# Redesigning a nanobody against a Methylomonas GGDEF domain-containing protein

Target, a GGDEF domain-containing protein from Methylomonas: MDIDRFKRINDSYGHIIGDNVIKFVASLMCQFAFPHHHVARYGGEELAIIMPDTTLEEAREICENIRAAMEKSHLRRKANNEVIGIVTISIGIARLQCGENVENFIIRADKALYQAKENGRNRVVC

Starting nanobody, numbered sequentially along the chain: EVQLVESGGGLVQPGGSLRLSCAASGRTSDVYLMGWYRQAPGKGRELVAGILWSKDITGYADSVKGRFTISRDNAKNTLYLQMNSLRPEDTAVYYCAFLALPDDGDYYLPKQYWGQGTLVTVSS

Computed backbone of the complex, before any changes:
Amino acid sequence: MDIDRFKRINDSYGHIIGDNVIKFVASLMCQFAFPHHHVARYGGEELAIIMPDTTLEEAREICENIRAAMEKSHLRRKANNEVIGIVTISIGIARLQCGENVENFIIRADKALYQAKENGRNRVVC
Amino acid sequence: EVQLVESGGGLVQPGGSLRLSCAASGRTSDVYLMGWYRQAPGKGRELVAGILWSKDITGYADSVKGRFTISRDNAKNTLYLQMNSLRPEDTAVYYCAFLALPDDGDYYLPKQYWGQGTLVTVSS
């Protein structure tokens, strides 16, 4: 998962606001995570959720709900300022294949994420 | 705003069953997720079961898997937890929670709404 146009947010509002956006997205992912799911920060603006015992269809529906919740959220500045605007996320999903090592698994998820960005962002690609 | 009222708690013997209900009132549009949490004495609040609003996709804590079943009736705005094969370790205050967009003014971030809790005691 990657926050769409995150550099623009940092350039427009500064790094303090950008860090708060990442924290909000991570908090939202944690709220959508079921008890057996694990949320982790993966690099600067990249986030991951690991979904054991979850089908690809179930994972897609959960991720689509997270994407939709972000799309409908309107972020605000605390200092009595107006809406920062709509911040969206792009999500790539991979299901672990039998005998697959962790590196190849992550590469497939990253490829799906790249396709989400190439296809216009603000979407889930499996 | 969404307001949540739990019911169905009580005293039950080990091996017994209870069904918790959570009635939601107020605005229920833009609900994303519902869940049951519990807090045992001296412990933090833990998520035991969750279900998506949009589809019957559920998840359970290992400690309750196979014994508890979460369900919902969106037409009645009601969330349920069927608890079977209860153990003394299940003794806790049980809370329902909804993740939804608030309906007050210009607040646009999803918010977790909580009920007041219902006590479940499993003891001989």

All structures and binding outcomes here were computed, and none was measured in an assay.

## Tyr32Leu, Ile51Leu and Leu99Gly

The design with Tyr32Leu, Ile51Leu and Leu99Gly was predicted to bind far more weakly than the start. Binder Tyr32 in CDR1 had rested on target Phe32 and Ala69, and Leu99 in CDR3 on target Gln31 and Phe32, while Ile51 only grazed target Phe34. The variant could not be placed reliably, perhaps because losing both a ring and a leucine left target Phe32 poorly covered.

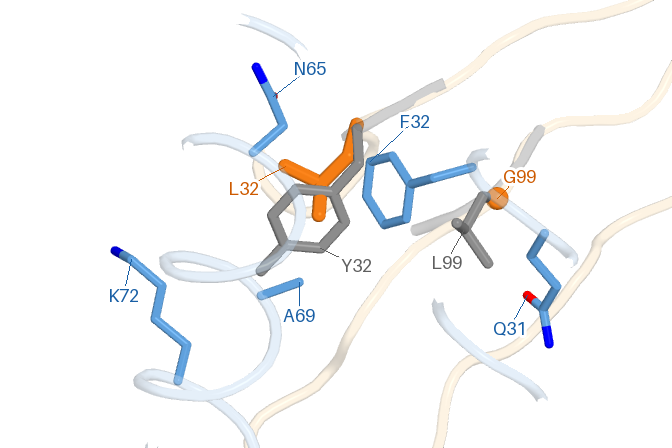
Tyr32Leu and Leu99Gly laid onto the earlier pose near target Gln31, Phe32 and Ala69, with old side chains gray, new ones orange and target residues blue. Throughout, dashed lines are the polar contacts of just the one model drawn; the text follows the consensus of the predictions, so the two can differ.

## Ser54Thr, Ile57Ala and Leu109Phe

Ser54Thr, Ile57Ala and Leu109Phe produced weaker predicted binding, and the pose became uncertain. In CDR2, Ser54 had hydrogen-bonded to target Glu61 and Asn65, and Ile57 had lain against target Phe34, Glu58, Glu61 and Ile62. Alanine may have been too short to fill that space, or phenylalanine too bulky where Leu109 met target Phe24 and Leu75.

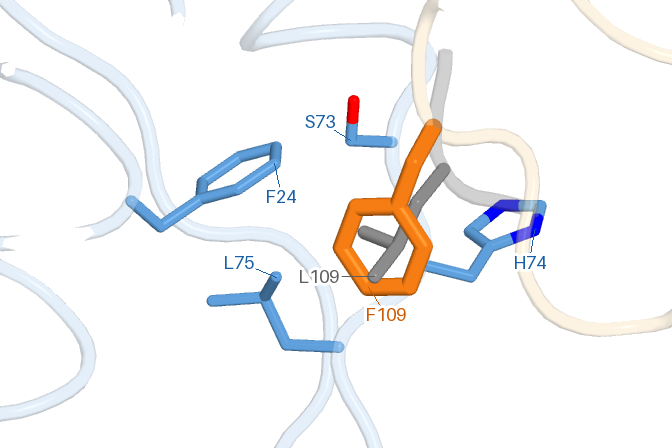
Leu109Phe beside target Phe24, His74 and Leu75.

## Tyr32Trp, Leu33Ile and Leu52Arg

For Tyr32Trp, Leu33Ile and Leu52Arg, the takeaway was a steep fall in predicted binding. Binder Leu33 had touched target Phe32 and Phe34, and Leu52 had sat against target Phe34, Glu61 and Ile62. No dependable complex emerged. Arginine might have paired with the glutamate, but it also brought charge to a partly hydrophobic patch, while tryptophan needed more room than Tyr32.

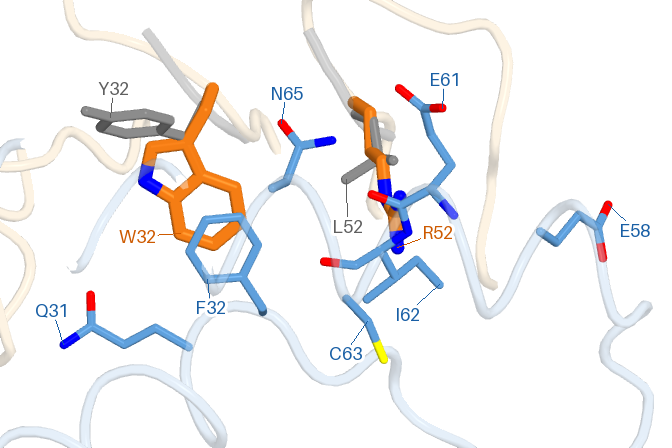
Tyr32Trp and Leu52Arg laid onto the earlier pose near target Phe32, Glu61 and Ile62.

## Ser54Asn, Ile57Asn and Gly59Asp

In this binder, Ser54Asn, Ile57Asn and Gly59Asp sharply reduced predicted binding and left the pose unresolved. Asparagine lengthened the hydrogen-bonding side chain at 54 and made position 57 polar, probably a poor match for target Phe34 and Ile62. Aspartate added bulk and charge where Gly59 had skimmed target Phe34, Pro35 and His36.

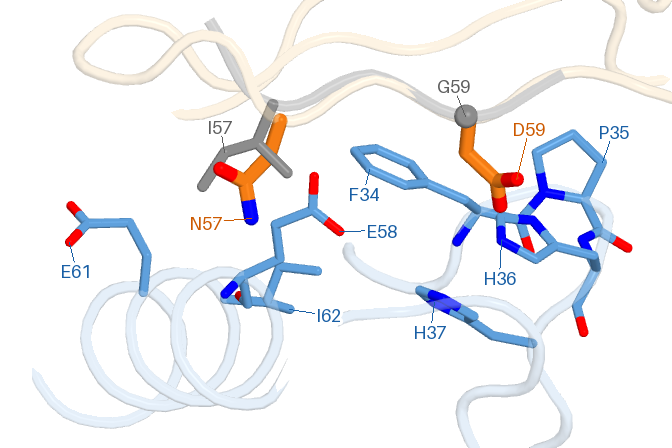
Ile57Asn and Gly59Asp laid onto the earlier pose near target Phe34, Pro35, His36 and Ile62.

## Ile57Val, Asp106Tyr and Tyr107Asn

Carrying Ile57Val, Asp106Tyr and Tyr107Asn, the binder improved on the start in predicted binding. Valine kept the isoleucine's contacts, suggesting that a shorter branched hydrocarbon was enough. In CDR3, Asp106 had only brushed target Arg76, whereas Tyr106 made a backbone hydrogen bond to target His74. Asn107 came lightly against that histidine, where Tyr107 had no lasting contact. The loop may have settled better, and this became the best design so far, with all three swaps carried forward.

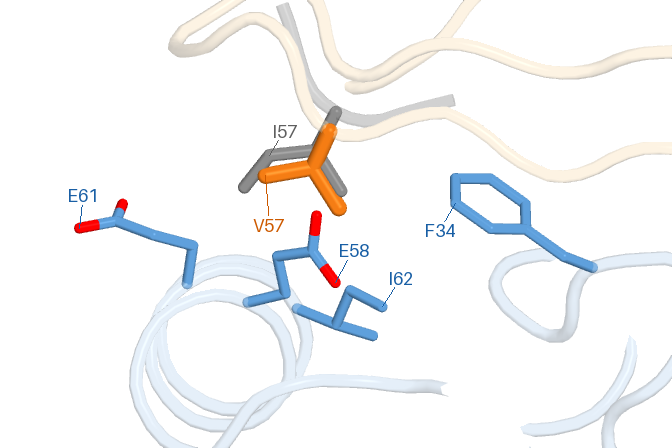
Ile57Val among target Phe34, Glu58, Glu61 and Ile62.

## Tyr32Ile, Gly50Ala and Leu52Ile

The variant with Tyr32Ile, Gly50Ala and Leu52Ile was predicted to bind much less well than the best design so far, and had no trustworthy pose. It removed the ring lying on target Phe32 and Ala69, added a methyl near target Phe34, and moved the branch point of the leucine against target Glu61 and Ile62. All the replacements were nonpolar, so shape may have been the trouble.

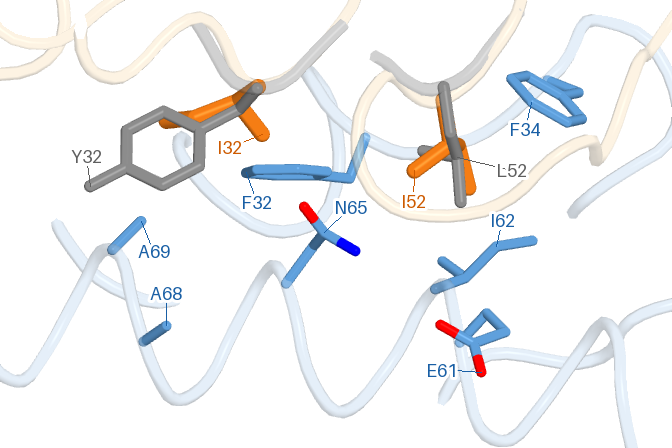
Leu52Ile and Tyr32Ile laid onto the earlier pose near target Phe32, Glu61, Ile62 and Ala69.

## Asp30Asn, Leu52Val and Ser54Thr

Asp30Asn, Leu52Val and Ser54Thr gave far weaker predicted binding, with no clear docking arrangement. Asparagine removed the charge behind binder Asp30's salt bridge to target Lys72. Valine shortened the side chain reaching target Glu61 and Ile62, and threonine added a methyl beside the hydroxyl bonded to target Asn65. These modest changes could not be separated.

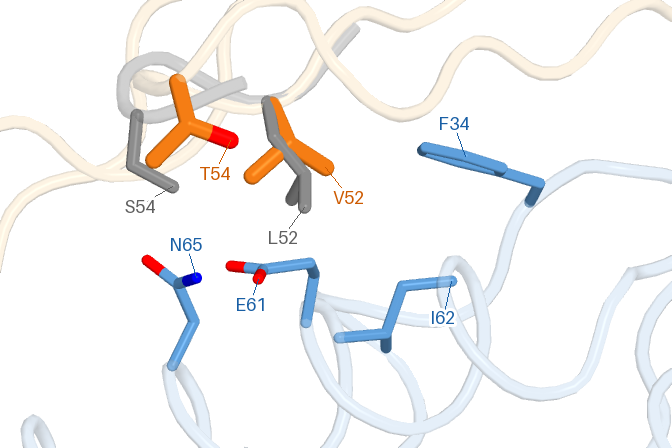
Leu52Val and Ser54Thr laid onto the earlier pose near target Glu61, Ile62 and Asn65.

## Tyr32Phe, Leu33His and Leu52Ile

With Tyr32Phe, Leu33His and Leu52Ile, predicted binding deteriorated. Binder Phe32 kept the tyrosine's contacts, reached target Lys72 and made a backbone hydrogen bond to target Asn65. Ile52 still met target Glu61 and Ile62 and added Asn65. However, His33 only skirted the target phenylalanines that leucine had pressed against, and binder Ser54 lost its bond to Asn65. Those losses plausibly outweighed the gains.

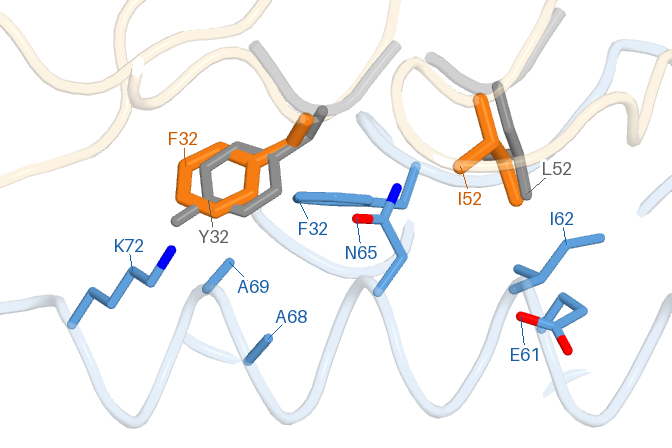
Tyr32Phe and Leu52Ile near target Phe32, Glu61, Ile62 and Asn65.

## Tyr32Phe, Gly50Asn and Asn107Ser

Tyr32Phe, Gly50Asn and Asn107Ser left predicted binding about the same. The binder's new ring again covered target Phe32, Ala69 and Lys72, suggesting the tyrosine hydroxyl was dispensable. Asn50 leaned on target Phe34 and hydrogen-bonded to the backbone of target Ala33, while Ser107 gave up the light contact with target His74. In the framework, Asp62 gained a hydrogen bond to target His36, but Ala61 left target Pro35. The swaps were not kept.

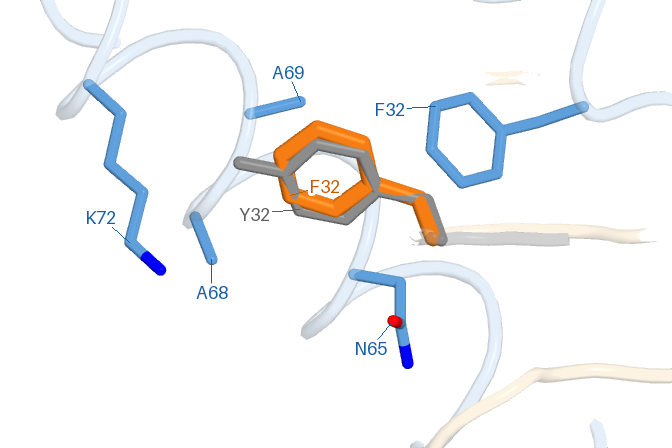
Tyr32Phe near target Phe32, Ala69 and Lys72.

## Leu101Val and Asp104Ser

Carrying Leu101Val and Asp104Ser, the binder was predicted to bind more tightly. Leu101 had touched target Lys72, while valine also met target Ala69, and binder Tyr32 gained contacts with target Asn65 and Ala68. The compact side chain may have let both loops sit closer to that helix. Position 104 had no persistent contact before or after, so its share was unclear. This became the best design so far.

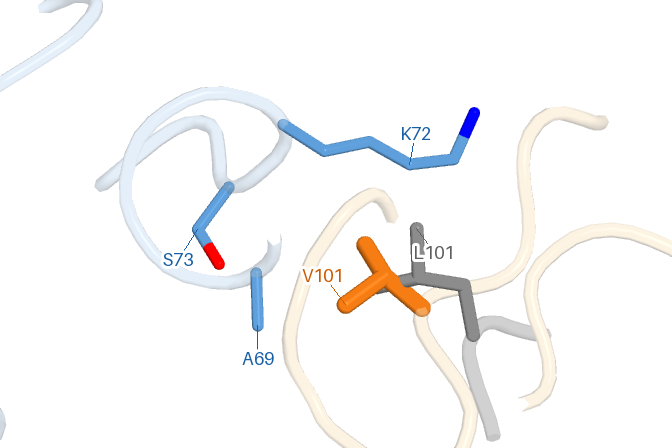
Leu101Val beside target Ala69, Lys72 and Ser73.

## Val57Tyr, Thr58Asn and Tyr108Phe

The design with Val57Tyr, Thr58Asn and Tyr108Phe was predicted to bind far more weakly, and its placement was unreliable. Tyrosine may have overfilled the space that valine occupied against target Phe34 and Ile62. Binder Thr58 had hardly met the target, and Tyr108 had held target His74 through packing and a backbone hydrogen bond, both of which phenylalanine could in principle keep. Position 57 was therefore the likeliest cause.

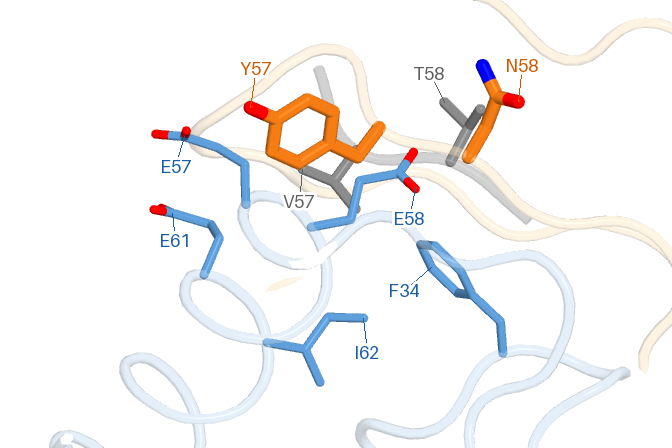
Val57Tyr and Thr58Asn near target Phe34, Glu58, Glu61 and Ile62.

## Gly59Lys and Leu109Val

Gly59Lys and Leu109Val produced a large loss of predicted binding and no convincing complex. As with the earlier aspartate, there may have been no room for a side chain at 59, beside target Phe34, Pro35 and His36. Valine may also have fallen short of target Phe24 and Leu75, which binder Leu109 had reached.

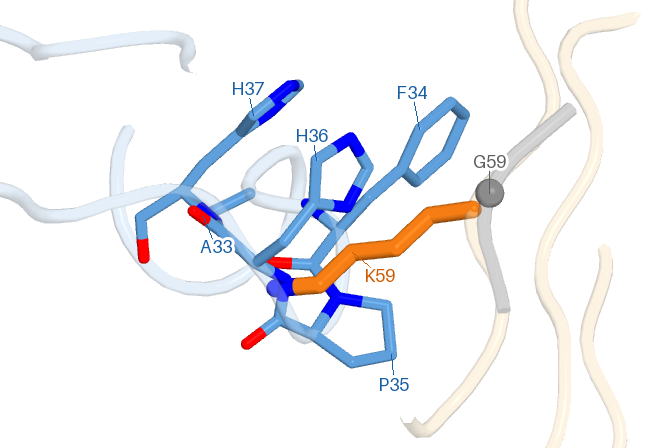
Gly59Lys laid onto the earlier pose beside target Phe34, Pro35 and His36.

## Ser54Arg, Val57Asn and Leu99Met

For Ser54Arg, Val57Asn and Leu99Met, the prediction was much poorer binding, without a settled pose. Arginine replaced the small hydroxyl bonded to target Asn65, and asparagine again put an amide where the binder met target Phe34 and Ile62. Methionine kept the hydrophobic character facing target Gln31 and Phe32 but changed its shape. Any of these could have contributed.

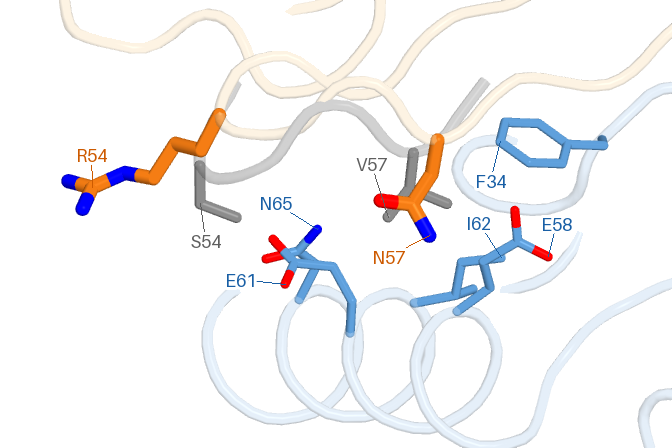
Val57Asn and Ser54Arg near target Phe34, Glu61, Ile62 and Asn65.

## Gly50Pro, Trp53Arg and Tyr108Glu

In this binder, Gly50Pro, Trp53Arg and Tyr108Glu boosted predicted binding. Proline nestled against target Phe34 and Pro35, offering nonpolar surface that glycine lacked, and binder Asp62 gained a hydrogen bond to target His36. Position 53 remained without a stable contact.

There were losses too. Glu108 gave up the tyrosine's hold on target His74, only brushing it and Ser73, and binder Tyr32, Leu33 and Ala61 lost contact with target Asn65, Phe34 and Pro35, respectively. The contacts only partly explained the gain, but all three swaps went forward.

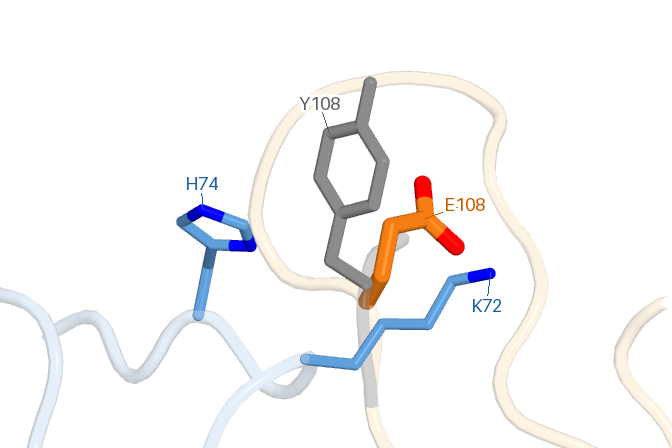
Tyr108Glu near target Lys72 and His74.

## Asp30Ser, Leu33Val and Pro102Ser

Carrying Asp30Ser, Leu33Val and Pro102Ser, the binder improved again in predicted binding. Ser30 gave up the salt bridge to target Lys72, so that pairing was evidently not essential. Val33 stayed on target Phe32, and Ser102 just reached Lys72, where proline had no steady contact. Binder Tyr32 regained target Asn65, Leu52 met target Phe34 and Tyr106 lay against target His74, although Pro110 left target Phe24. A small resettling of the loops may explain the gain, and these swaps were kept.

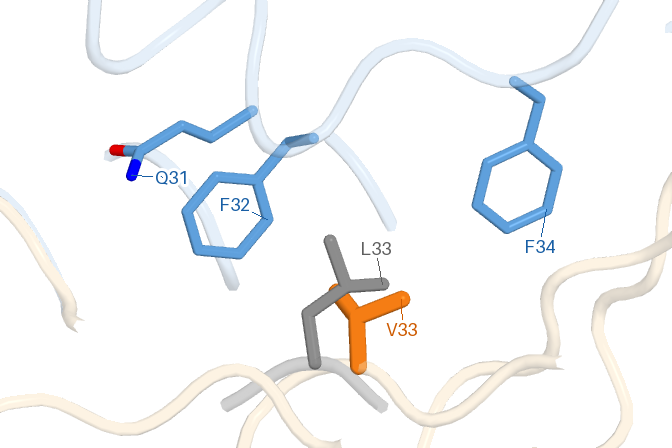
Leu33Val near target Gln31, Phe32 and Phe34.

## The final design

That last design was the best overall, with a confidently modelled interface and far stronger predicted binding than the start.

Final sequence: EVQLVESGGGLVQPGGSLRLSCAASGRTSSVYVMGWYRQAPGKGRELVAPILRSKDVTGYADSVKGRFTISRDNAKNTLYLQMNSLRPEDTAVYYCAFLAVSDSGYNELPKQYWGQGTLVTVSS

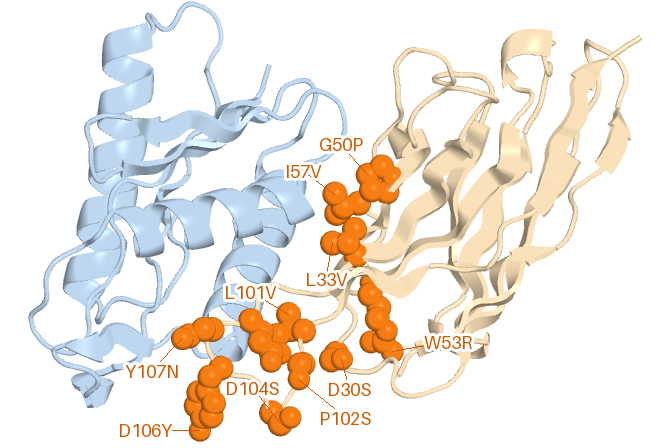
The final complex, with the target pale blue, the binder pale orange and side chains that differ from the start as orange spheres.

## What this target wants

The predictions favor compact hydrophobic side chains around target Phe32 and Phe34. Binder Val33, Leu99 and a tyrosine or phenylalanine at 32 covered the first, while Pro50, Leu52 and Val57 covered the second. Binder Val101 sat against target Ala69 and Lys72, and Leu109 and Pro110 against the helix bearing target Leu28.

They also favor polar contacts around that core: binder Ser54 with target Asn65, Lys55 with Glu61, Asp62 with His36, and Asp103 with Lys72. Binder residues 105 to 108 followed target Ser73 to Arg76, largely through backbone hydrogen bonds.

The predictions argue against aliphatic residues or tryptophan at binder position 32, histidine at 33, alanine, asparagine or tyrosine at 57, and charged side chains at 59. Every design that replaced Leu52, Ser54, Leu99 or Leu109 also fared worse. Because swaps always came in groups, these preferences are inferences from combinations.